Mutations in a minibinder designed against bacterial ATPase P

The target was a bacterial protein, ATPase P, and the sequence used may represent only one of its domains.

Target sequence: MITASVPGWGDLSIEYLLIDFNGTAAYDGKFKERVPALLAEISKQAKVIVITADTYGTVEKETAAAGLSVVTVDESESGEDKARVVRELGPEKVAAIGNGANDAAMFREAALGIAVIGEEGCATSALKEADVVVTDVVRALEMFLHPERLVATLRD

The binder was a helical miniprotein of 89 residues.

Starting binder sequence: SEEEKKKKHKEKVRENEEEYSEILMEMGKEQGIDEKIAQYLINNLFLYFILPLTGLGEKQLEQIESVENPAELKFALDAKEKLEELLNQ

In silico complex, binder last:
Amino acid sequence: MITASVPGWGDLSIEYLLIDFNGTAAYDGKFKERVPALLAEISKQAKVIVITADTYGTVEKETAAAGLSVVTVDESESGEDKARVVRELGPEKVAAIGNGANDAAMFREAALGIAVIGEEGCATSALKEADVVVTDVVRALEMFLHPERLVATLRD
Amino acid sequence: SEEEKKKKHKEKVRENEEEYSEILMEMGKEQGIDEKIAQYLINNLFLYFILPLTGLGEKQLEQIESVENPAELKFALDAKEKLEELLNQ
């Protein structure tokens, strides 16, 4: 469990980290270089779940090689599917990272939403619902290993 | 009811995941399964029990059962059977 007490914002007690694949954790259907190692380190304290519609068809191979969980959602209902996963896990226990319009609903429901403006860009609907914005997914992942950075960013 | 049983199993997995993972990882080691592959299969098996009410849990089971390597598939099925045994204690 990853915890943070954020003055003026609230308390976090994260049991689950949901992270989108393409455009967030991955580029060209492969994990970005440092991402698998950072996710493995986070997994010592929270449950990491890659959650994706997987438009490149590579997510199962990449997650299996990294030993990571994956939930593949229906492409036609991907935003609502992601939100249902957040609700079933317990919204107060979930942090979510993504870049796509289909991440907006899970950001709205999760305790913490982090939008990534990376190589594939970030949908403004996702950006609008996020609590934190980063320009490199590595920085988002590092916040879970160094919660003081998250506190400093969110405190009022 | 069937929903109540699913909720009970979900709660047991969440409460005991570390203990169950240790048991299932040891099974994988004894069967000679690569550590990363074993962790992947066990984690997806836990998701099958954690997400029963979304309908997405069936996709997790399909991923597990579609594994092409015969030794990995045998391990996955043995692990599922063992976990079901633990959940019904």

The site on the target comprised a helical stretch from Glu60 to Ala66, a loop from Gly67 to Ser69, a strand from Val70 to Val73, and a helical face bearing Asp81, Arg84, Val85, Glu88 and Leu89. Tyr16, Lys47 and Ile49 lay on strands within the same surface. The binder approached with its first three helices and the loop between helices 2 and 3. All structures were predicted, and every binding outcome was computed from their interfaces, not measured. Each design was built on the best design so far, and all mutations refer to the binder.

Tyr40→Ile, in helix 2, likely made the binder looser than the starting design. The tyrosine had rested against the target's Thr63, Ala64 and Gly67, and isoleucine reached only the last two. Binder Asn44 also lost its hydrogen bond to the backbone of target Val70, and other contacts along helix 2 lapsed. A broad ring probably covered this patch of small residues better than a short, branched side chain. Tyr40 was retained.

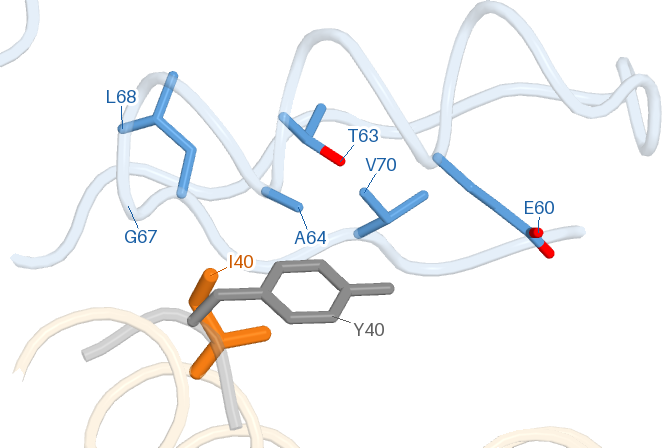
Tyr40→Ile near target Thr63, Ala64 and Gly67, with the old side chain in gray, the new one in orange and target residues in blue. In every panel, a dashed line is a polar contact in that particular model; the text goes by what most predictions agree on, which may be fewer bonds.

According to the prediction, the variant with Lys10→Arg, Leu47→Glu and Pro52→Leu bound worse than the starting design. Arg10 kept the salt bridge to target Glu88 but not the hydrogen bond to its backbone. Glu47 stayed against target Ile49 and added a hydrogen bond to Ser69, while Leu52 made no lasting contact. The new bond may not have offset the losses, which included that between binder Asn44 and target Val70. The mutations were discarded.

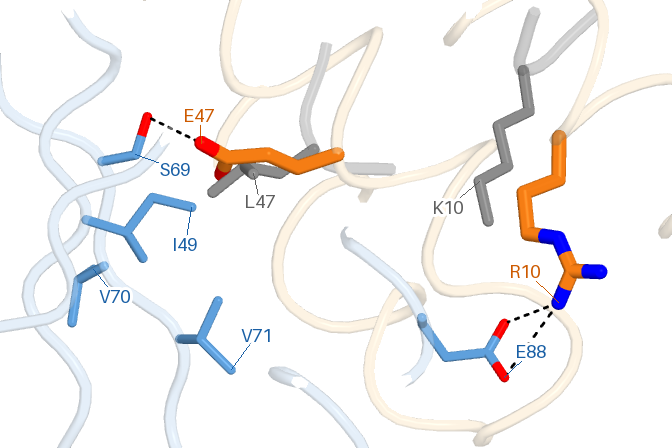
Leu47→Glu and Lys10→Arg, with target Ile49, Ser69 and Glu88.

Ile50→Lys, in helix 2, likely favored complex formation by a wide margin. Isoleucine had only grazed the target's Glu88 and Leu89, whereas lysine donated a hydrogen bond to target Tyr16. In the adjacent binder loop, Pro52 settled against target Glu88 and Thr54 against Val85. A long, flexible side chain with a polar tip apparently suited this position better than an underused hydrophobic one. This became the best design so far.

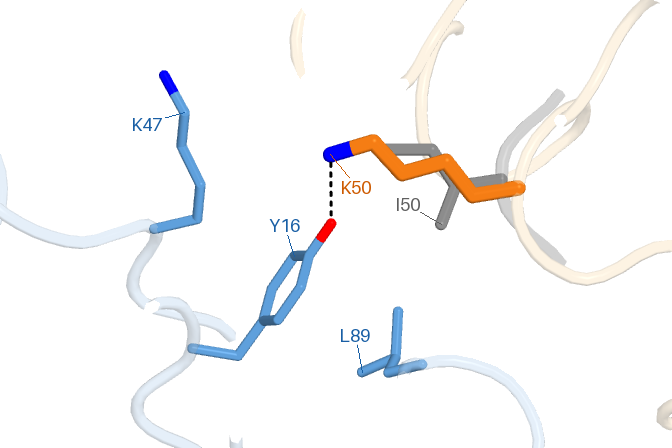
Ile50→Lys, with target Tyr16, Lys47 and Leu89.

Introducing Gln39→Phe, Asn44→Tyr, Leu56→Arg and Gln60→Val brought a steep decline in predicted binding. The variant could not be placed reliably on the target, so its contacts were unknown. Previously, Asn44 and Gln60 had both hydrogen-bonded to the backbone of target Val70, and Leu56 had lain against Val73. Removing both amides and putting a charge beside a valine may have undermined recognition of this strand. None of the four was kept.

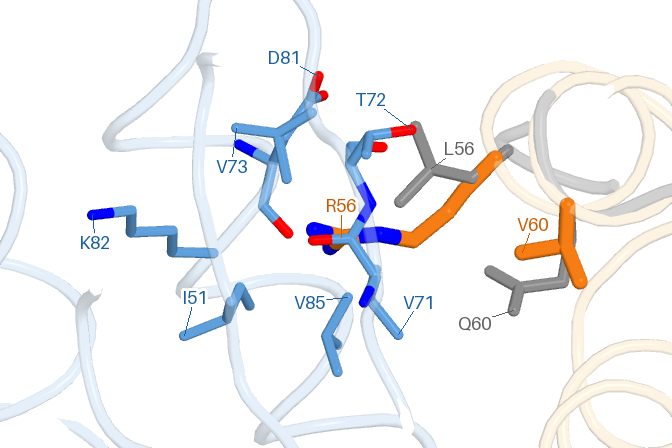
Leu56→Arg and Gln60→Val, overlaid on the earlier design's pose, with target Val71, Thr72, Val73 and Asp81.

Glu17→Lys, Tyr40→Val and Leu53→Phe likely made the binder much looser than the best design so far. No dependable binding arrangement emerged. Glu17 had formed a salt bridge with target Lys47, which a lysine would be expected to repel. Valine removed the ring at position 40, and phenylalanine added bulk where Leu53 had met target Glu88. Any of these could have contributed, and all were dropped.

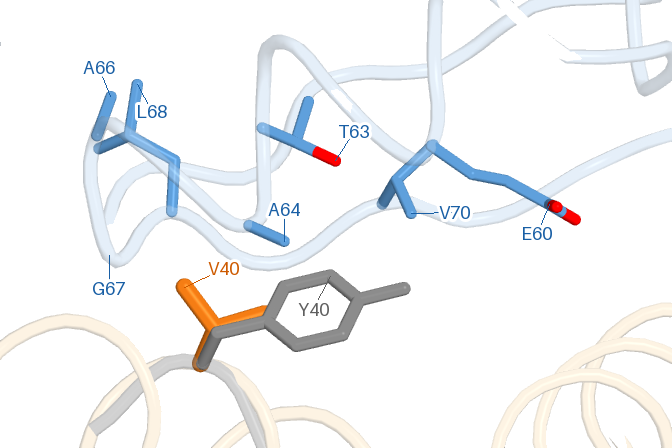
Tyr40→Val, superimposed on the earlier design's pose, with target Thr63, Ala64 and Gly67.

The variant carrying Pro52→Arg, Lys59→Leu and Gln63→Lys was predicted to bind far worse than the best design so far. Arg52 gave up the proline's contact with target Glu88, and Leu59 remained as peripheral as the lysine. Gln63 had touched target Glu60 and hydrogen-bonded to the Val70 backbone, but Lys63 only skimmed the surface. Binder Leu51 also left target Val85 and Leu89 for Val71, suggesting that replacing the rigid proline had disturbed the loop. The variant was set aside.

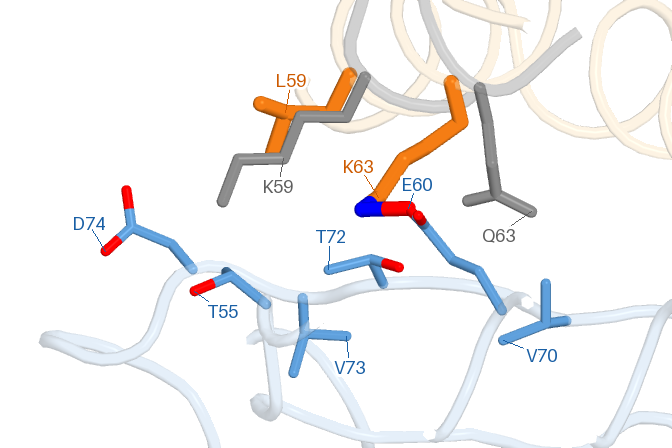
Gln63→Lys and Lys59→Leu, with target Glu60, Val70, Thr72 and Asp74.

Lys7→Arg, Leu53→Ile and Gly57→His likely favored complex formation. Positions 7 and 57 had no persistent target contact before or after. Leu53 had engaged only target Glu88, partly through a backbone hydrogen bond, whereas Ile53 lay across Arg84, Val85 and Glu88 as binder Thr54 withdrew from them. A better nonpolar fit against this helix was a plausible cause, although the isoleucine was not tested alone. All three mutations were carried forward.

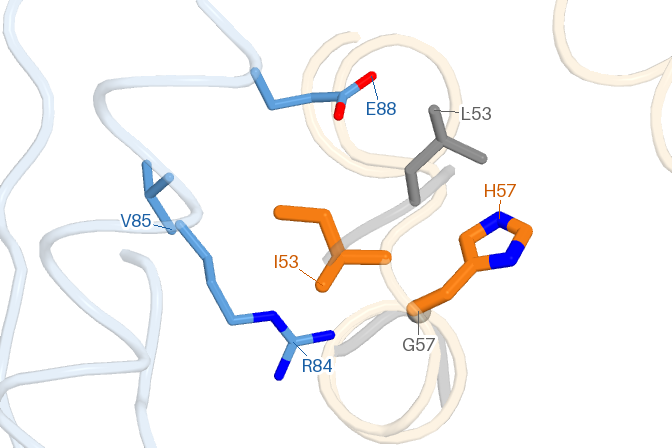
Leu53→Ile and Gly57→His, with target Arg84, Val85 and Glu88.

With Arg14→Ser, Tyr40→His, Leu47→Ile and Leu51→Gln came a decline in predicted binding. His40 preserved the tyrosine's contacts and added hydrogen bonds to target Glu60 and the Leu68 backbone. However, Ser14 lost the arginine's hydrogen bonds to the backbone of target Glu88 and Leu89, and Ile47 no longer reached target Ser69. Gln51 touched only target Val85, where leucine had also covered Glu88 and Leu89. The weakened hold on that helix probably outweighed the new bonds, and the mutations were not adopted.

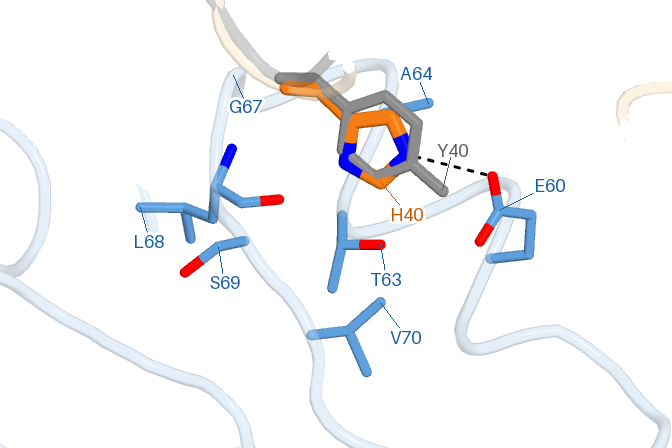
Tyr40→His, with target Glu60, Thr63, Ala64, Gly67 and Leu68.

Glu17→Tyr, Asn43→Lys, Ile53→Val and Lys59→Met likely loosened binding considerably. The prediction did not settle on a trustworthy complex. Tyrosine could not reproduce the salt bridge from Glu17 to target Lys47, and valine offered less surface than Ile53 to the target helix. Asn43 had leaned on target Ser69, while Lys59 had been marginal. The effects could not be separated, and the best design so far stood.

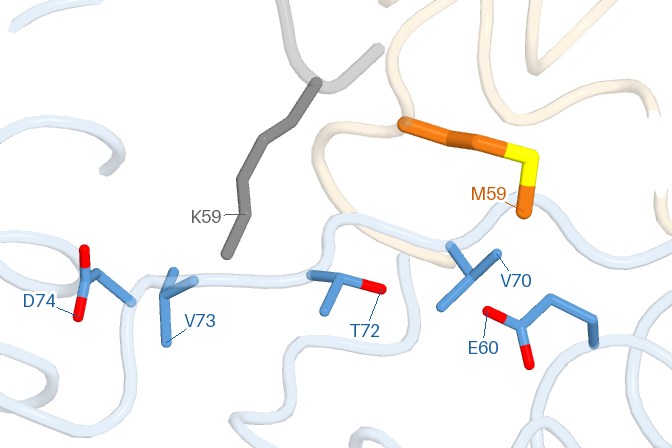
Lys59→Met, laid over the earlier design's pose, with target Thr72, Val73 and Asp74.

According to the prediction, the Asn44→Ile, Lys50→Leu and Gln60→Arg variant bound much worse than the best design so far. Ile44 lost both the asparagine's contact with target Ser69 and its hydrogen bond to the Val70 backbone. Lys50 had by then been only lightly touching target Tyr16, and Leu50 lay against target Lys47 instead. Arg60, like the glutamine, contacted target Val71. The binder's Lys10 also lost its salt bridge to target Glu88. The lost polar interactions may explain the result, and the mutations were discarded.

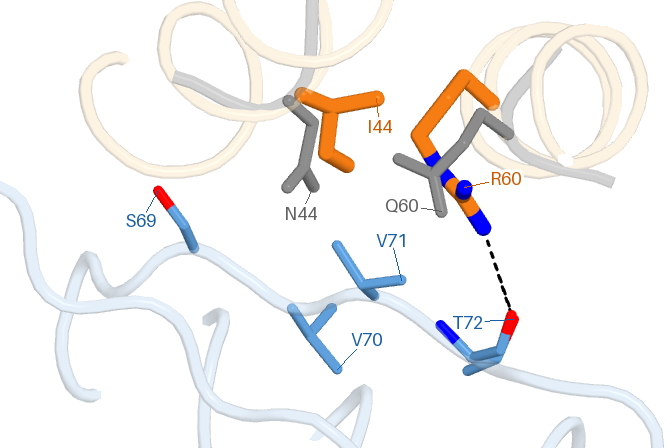
Gln60→Arg and Asn44→Ile, with target Ser69, Val70, Val71 and Thr72.

Gln63→Lys alone, in helix 3, likely disfavored complex formation strongly. The lysine exchanged the glutamine's hydrogen bond to the backbone of target Val70 for a salt bridge to Glu60, a hydrogen bond to Thr72 and contact with Val70. Elsewhere, binder Lys36 left target Gly67, and binder Ile53 left target Val85. These contacts did not readily explain so large a decline. Gln63 was retained.

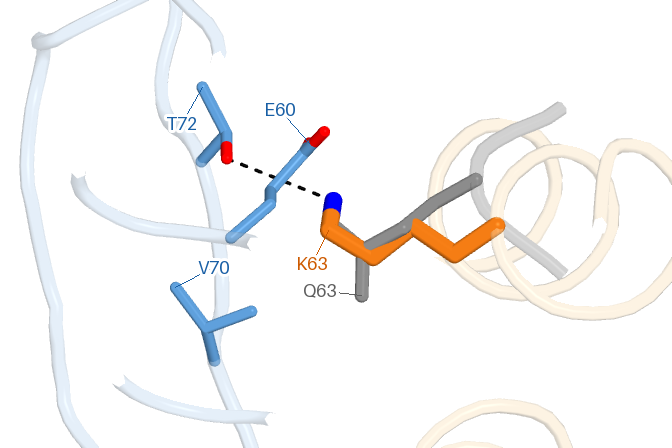
Gln63→Lys, with target Glu60, Val70 and Thr72.

Introducing Leu47→Thr, Thr54→Pro, Gln63→Lys and Leu77→Lys gave an improvement in predicted binding. Thr47 traded the leucine's nonpolar contacts with target Ile49 and Ser69 for a hydrogen bond to Ser69, to which binder Asn44 now also bonded. Pro54 and Lys77 made no stable target contact, although proline may have stiffened the loop. Lys63 again engaged target Glu60, Val70 and Thr72. Since it had fared poorly alone, the gain presumably depended on one or more of its companions. All four were carried forward.

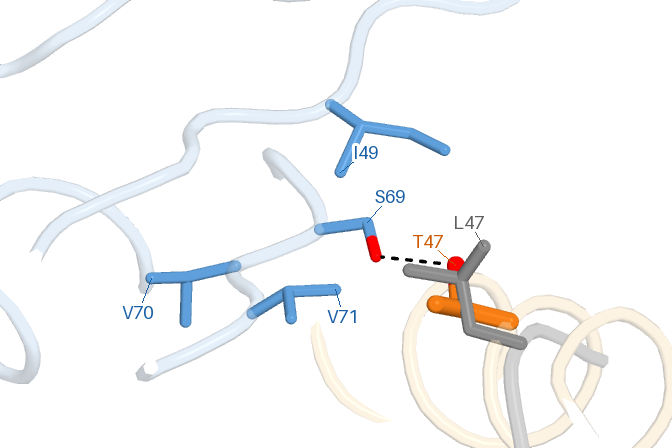
Leu47→Thr, with target Ile49, Ser69, Val70 and Val71.

Asn43→Thr, Leu56→Val and Lys59→Ala likely made the binder far looser than the best design so far. Thr43 stayed beside target Ser69 but lacked the asparagine's hydrogen bond to the Gly67 backbone. Leu56 had rested on target Val73 and Asp81, whereas valine made only glancing contacts. Position 59 remained peripheral, and binder Lys50 lost contact with target Tyr16. The shorter side chains at 43 and 56 probably lacked the necessary reach. The variant was not kept.

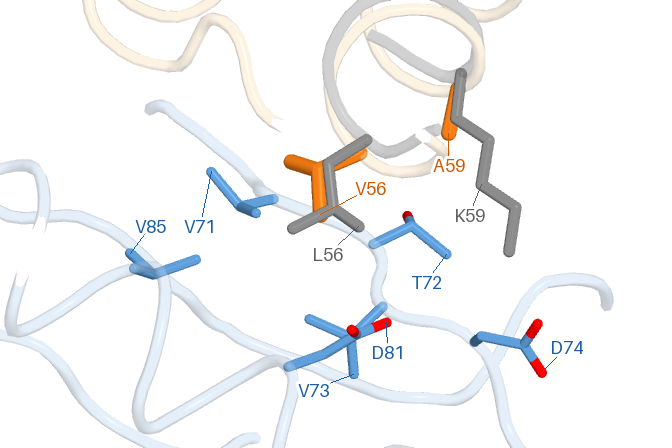
Leu56→Val and Lys59→Ala, with target Thr72, Val73, Asp74 and Asp81.

The variant with Lys10→Arg, Arg14→Ala and Leu56→Phe was predicted to bind much worse than the best design so far. Arg10 again kept the salt bridge to target Glu88 but lost the backbone hydrogen bond. Ala14 removed a positive charge near target Lys93, without evident compensation for the other changes. Phe56 contacted target Val73 and Val85 in place of Val73 and Asp81, and may have crowded binder Ile53, which lost its own contact with Val85. The mutations were dropped.

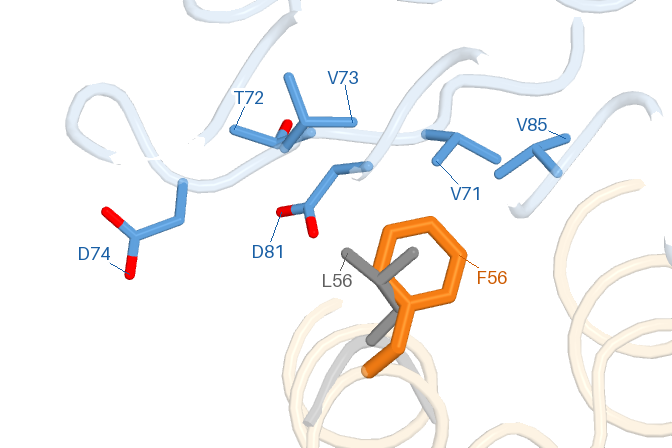
Leu56→Phe, with target Val73, Asp81 and Val85.

Lys36→Val, in helix 2, likely disfavored complex formation to a large degree. The lysine had only brushed target Ala64 to Gly67, yet the variant had no reliable placement on the target. The contacts did not account for this, though valine's low helix propensity may have played a part. Lys36 was retained.

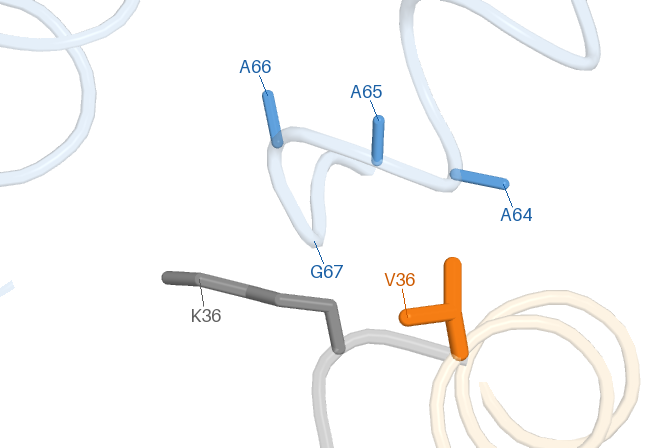
Lys36→Val, with target Ala64, Ala65, Ala66 and Gly67.

Introducing Leu51→His in the loop produced a sharp decline in predicted binding. Leucine had nestled against target Val85, Glu88 and Leu89, and with histidine no credible binding mode was found. As with glutamine earlier, a polar side chain seemed ill suited to this largely hydrophobic patch. Leu51 stayed in place.

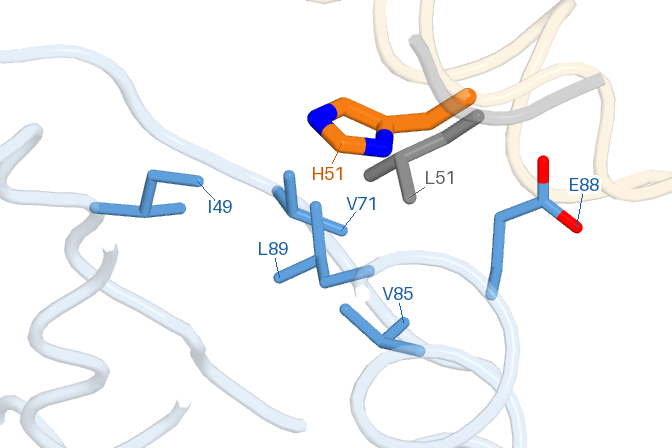
Leu51→His, with target Val85, Glu88 and Leu89.

Lys10→His, Arg14→Val, Glu17→Trp and Tyr40→Asp likely made the binder much looser than the best design so far. The position of the binder was too uncertain to assign contacts. The mutations removed the charged partners of target Glu88 and Lys47 and replaced the ring over target Thr63, Ala64 and Gly67 with a small acid. These losses probably overwhelmed any benefit of removing Arg14 from the vicinity of target Lys93. None was adopted.

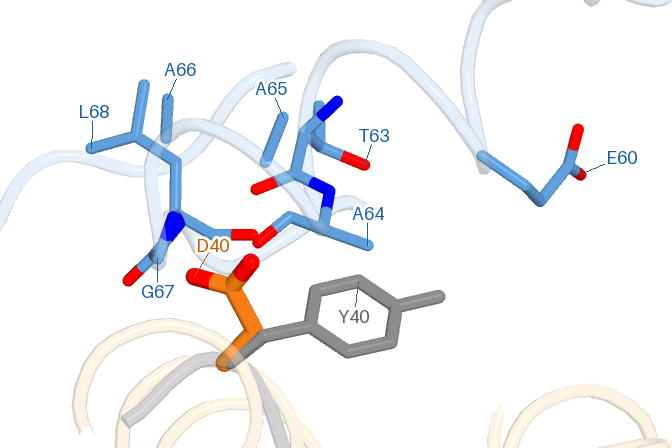
Tyr40→Asp, overlaid on the earlier design's pose, with target Thr63, Ala64 and Gly67.

The best design overall carried Lys7→Arg, Leu47→Thr, Ile50→Lys, Leu53→Ile, Thr54→Pro, Gly57→His, Gln63→Lys and Leu77→Lys. It was predicted to bind far better than the starting design, with a confidently modelled interface.

Final binder sequence: SEEEKKRKHKEKVRENEEEYSEILMEMGKEQGIDEKIAQYLINNLFTYFKLPIPGLHEKQLEKIESVENPAELKFAKDAKEKLEELLNQ

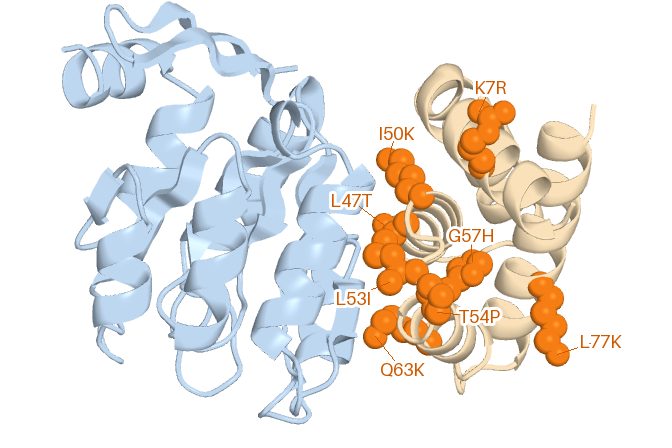
The final complex, with the target in pale blue, the binder in pale orange and side chains that differ from the start as orange spheres.

Against this target, the predictions favored aliphatic side chains at binder positions 51 and 53, covering the target helix from Arg84 to Leu89, and leucine at 56 against target Val73 and Asp81. They favored tyrosine at binder position 40 over target Thr63, Ala64 and Gly67, and lysine at 50 beside target Tyr16. The target's loop and strand from Gly67 to Val70 were best met by small or amide hydrogen-bonding groups, namely binder Asn43, Asn44, Thr47 and Gln60. Binder Lys10 and Glu17 supplied complementary charges for target Glu88 and Lys47. Single mutations directly supported only the preferences at positions 36, 40, 50, 51 and 63, so the others remained inferences.

The predictions argued against polar residues at binder position 51, short branched residues at 36 and 40, and, less directly, against resizing Leu56, replacing Pro52 or removing either salt bridge from helix 1. Lysine at binder position 63 was tolerated only alongside particular other mutations, so a new salt bridge or hydrogen bond was not in itself enough to improve predicted binding.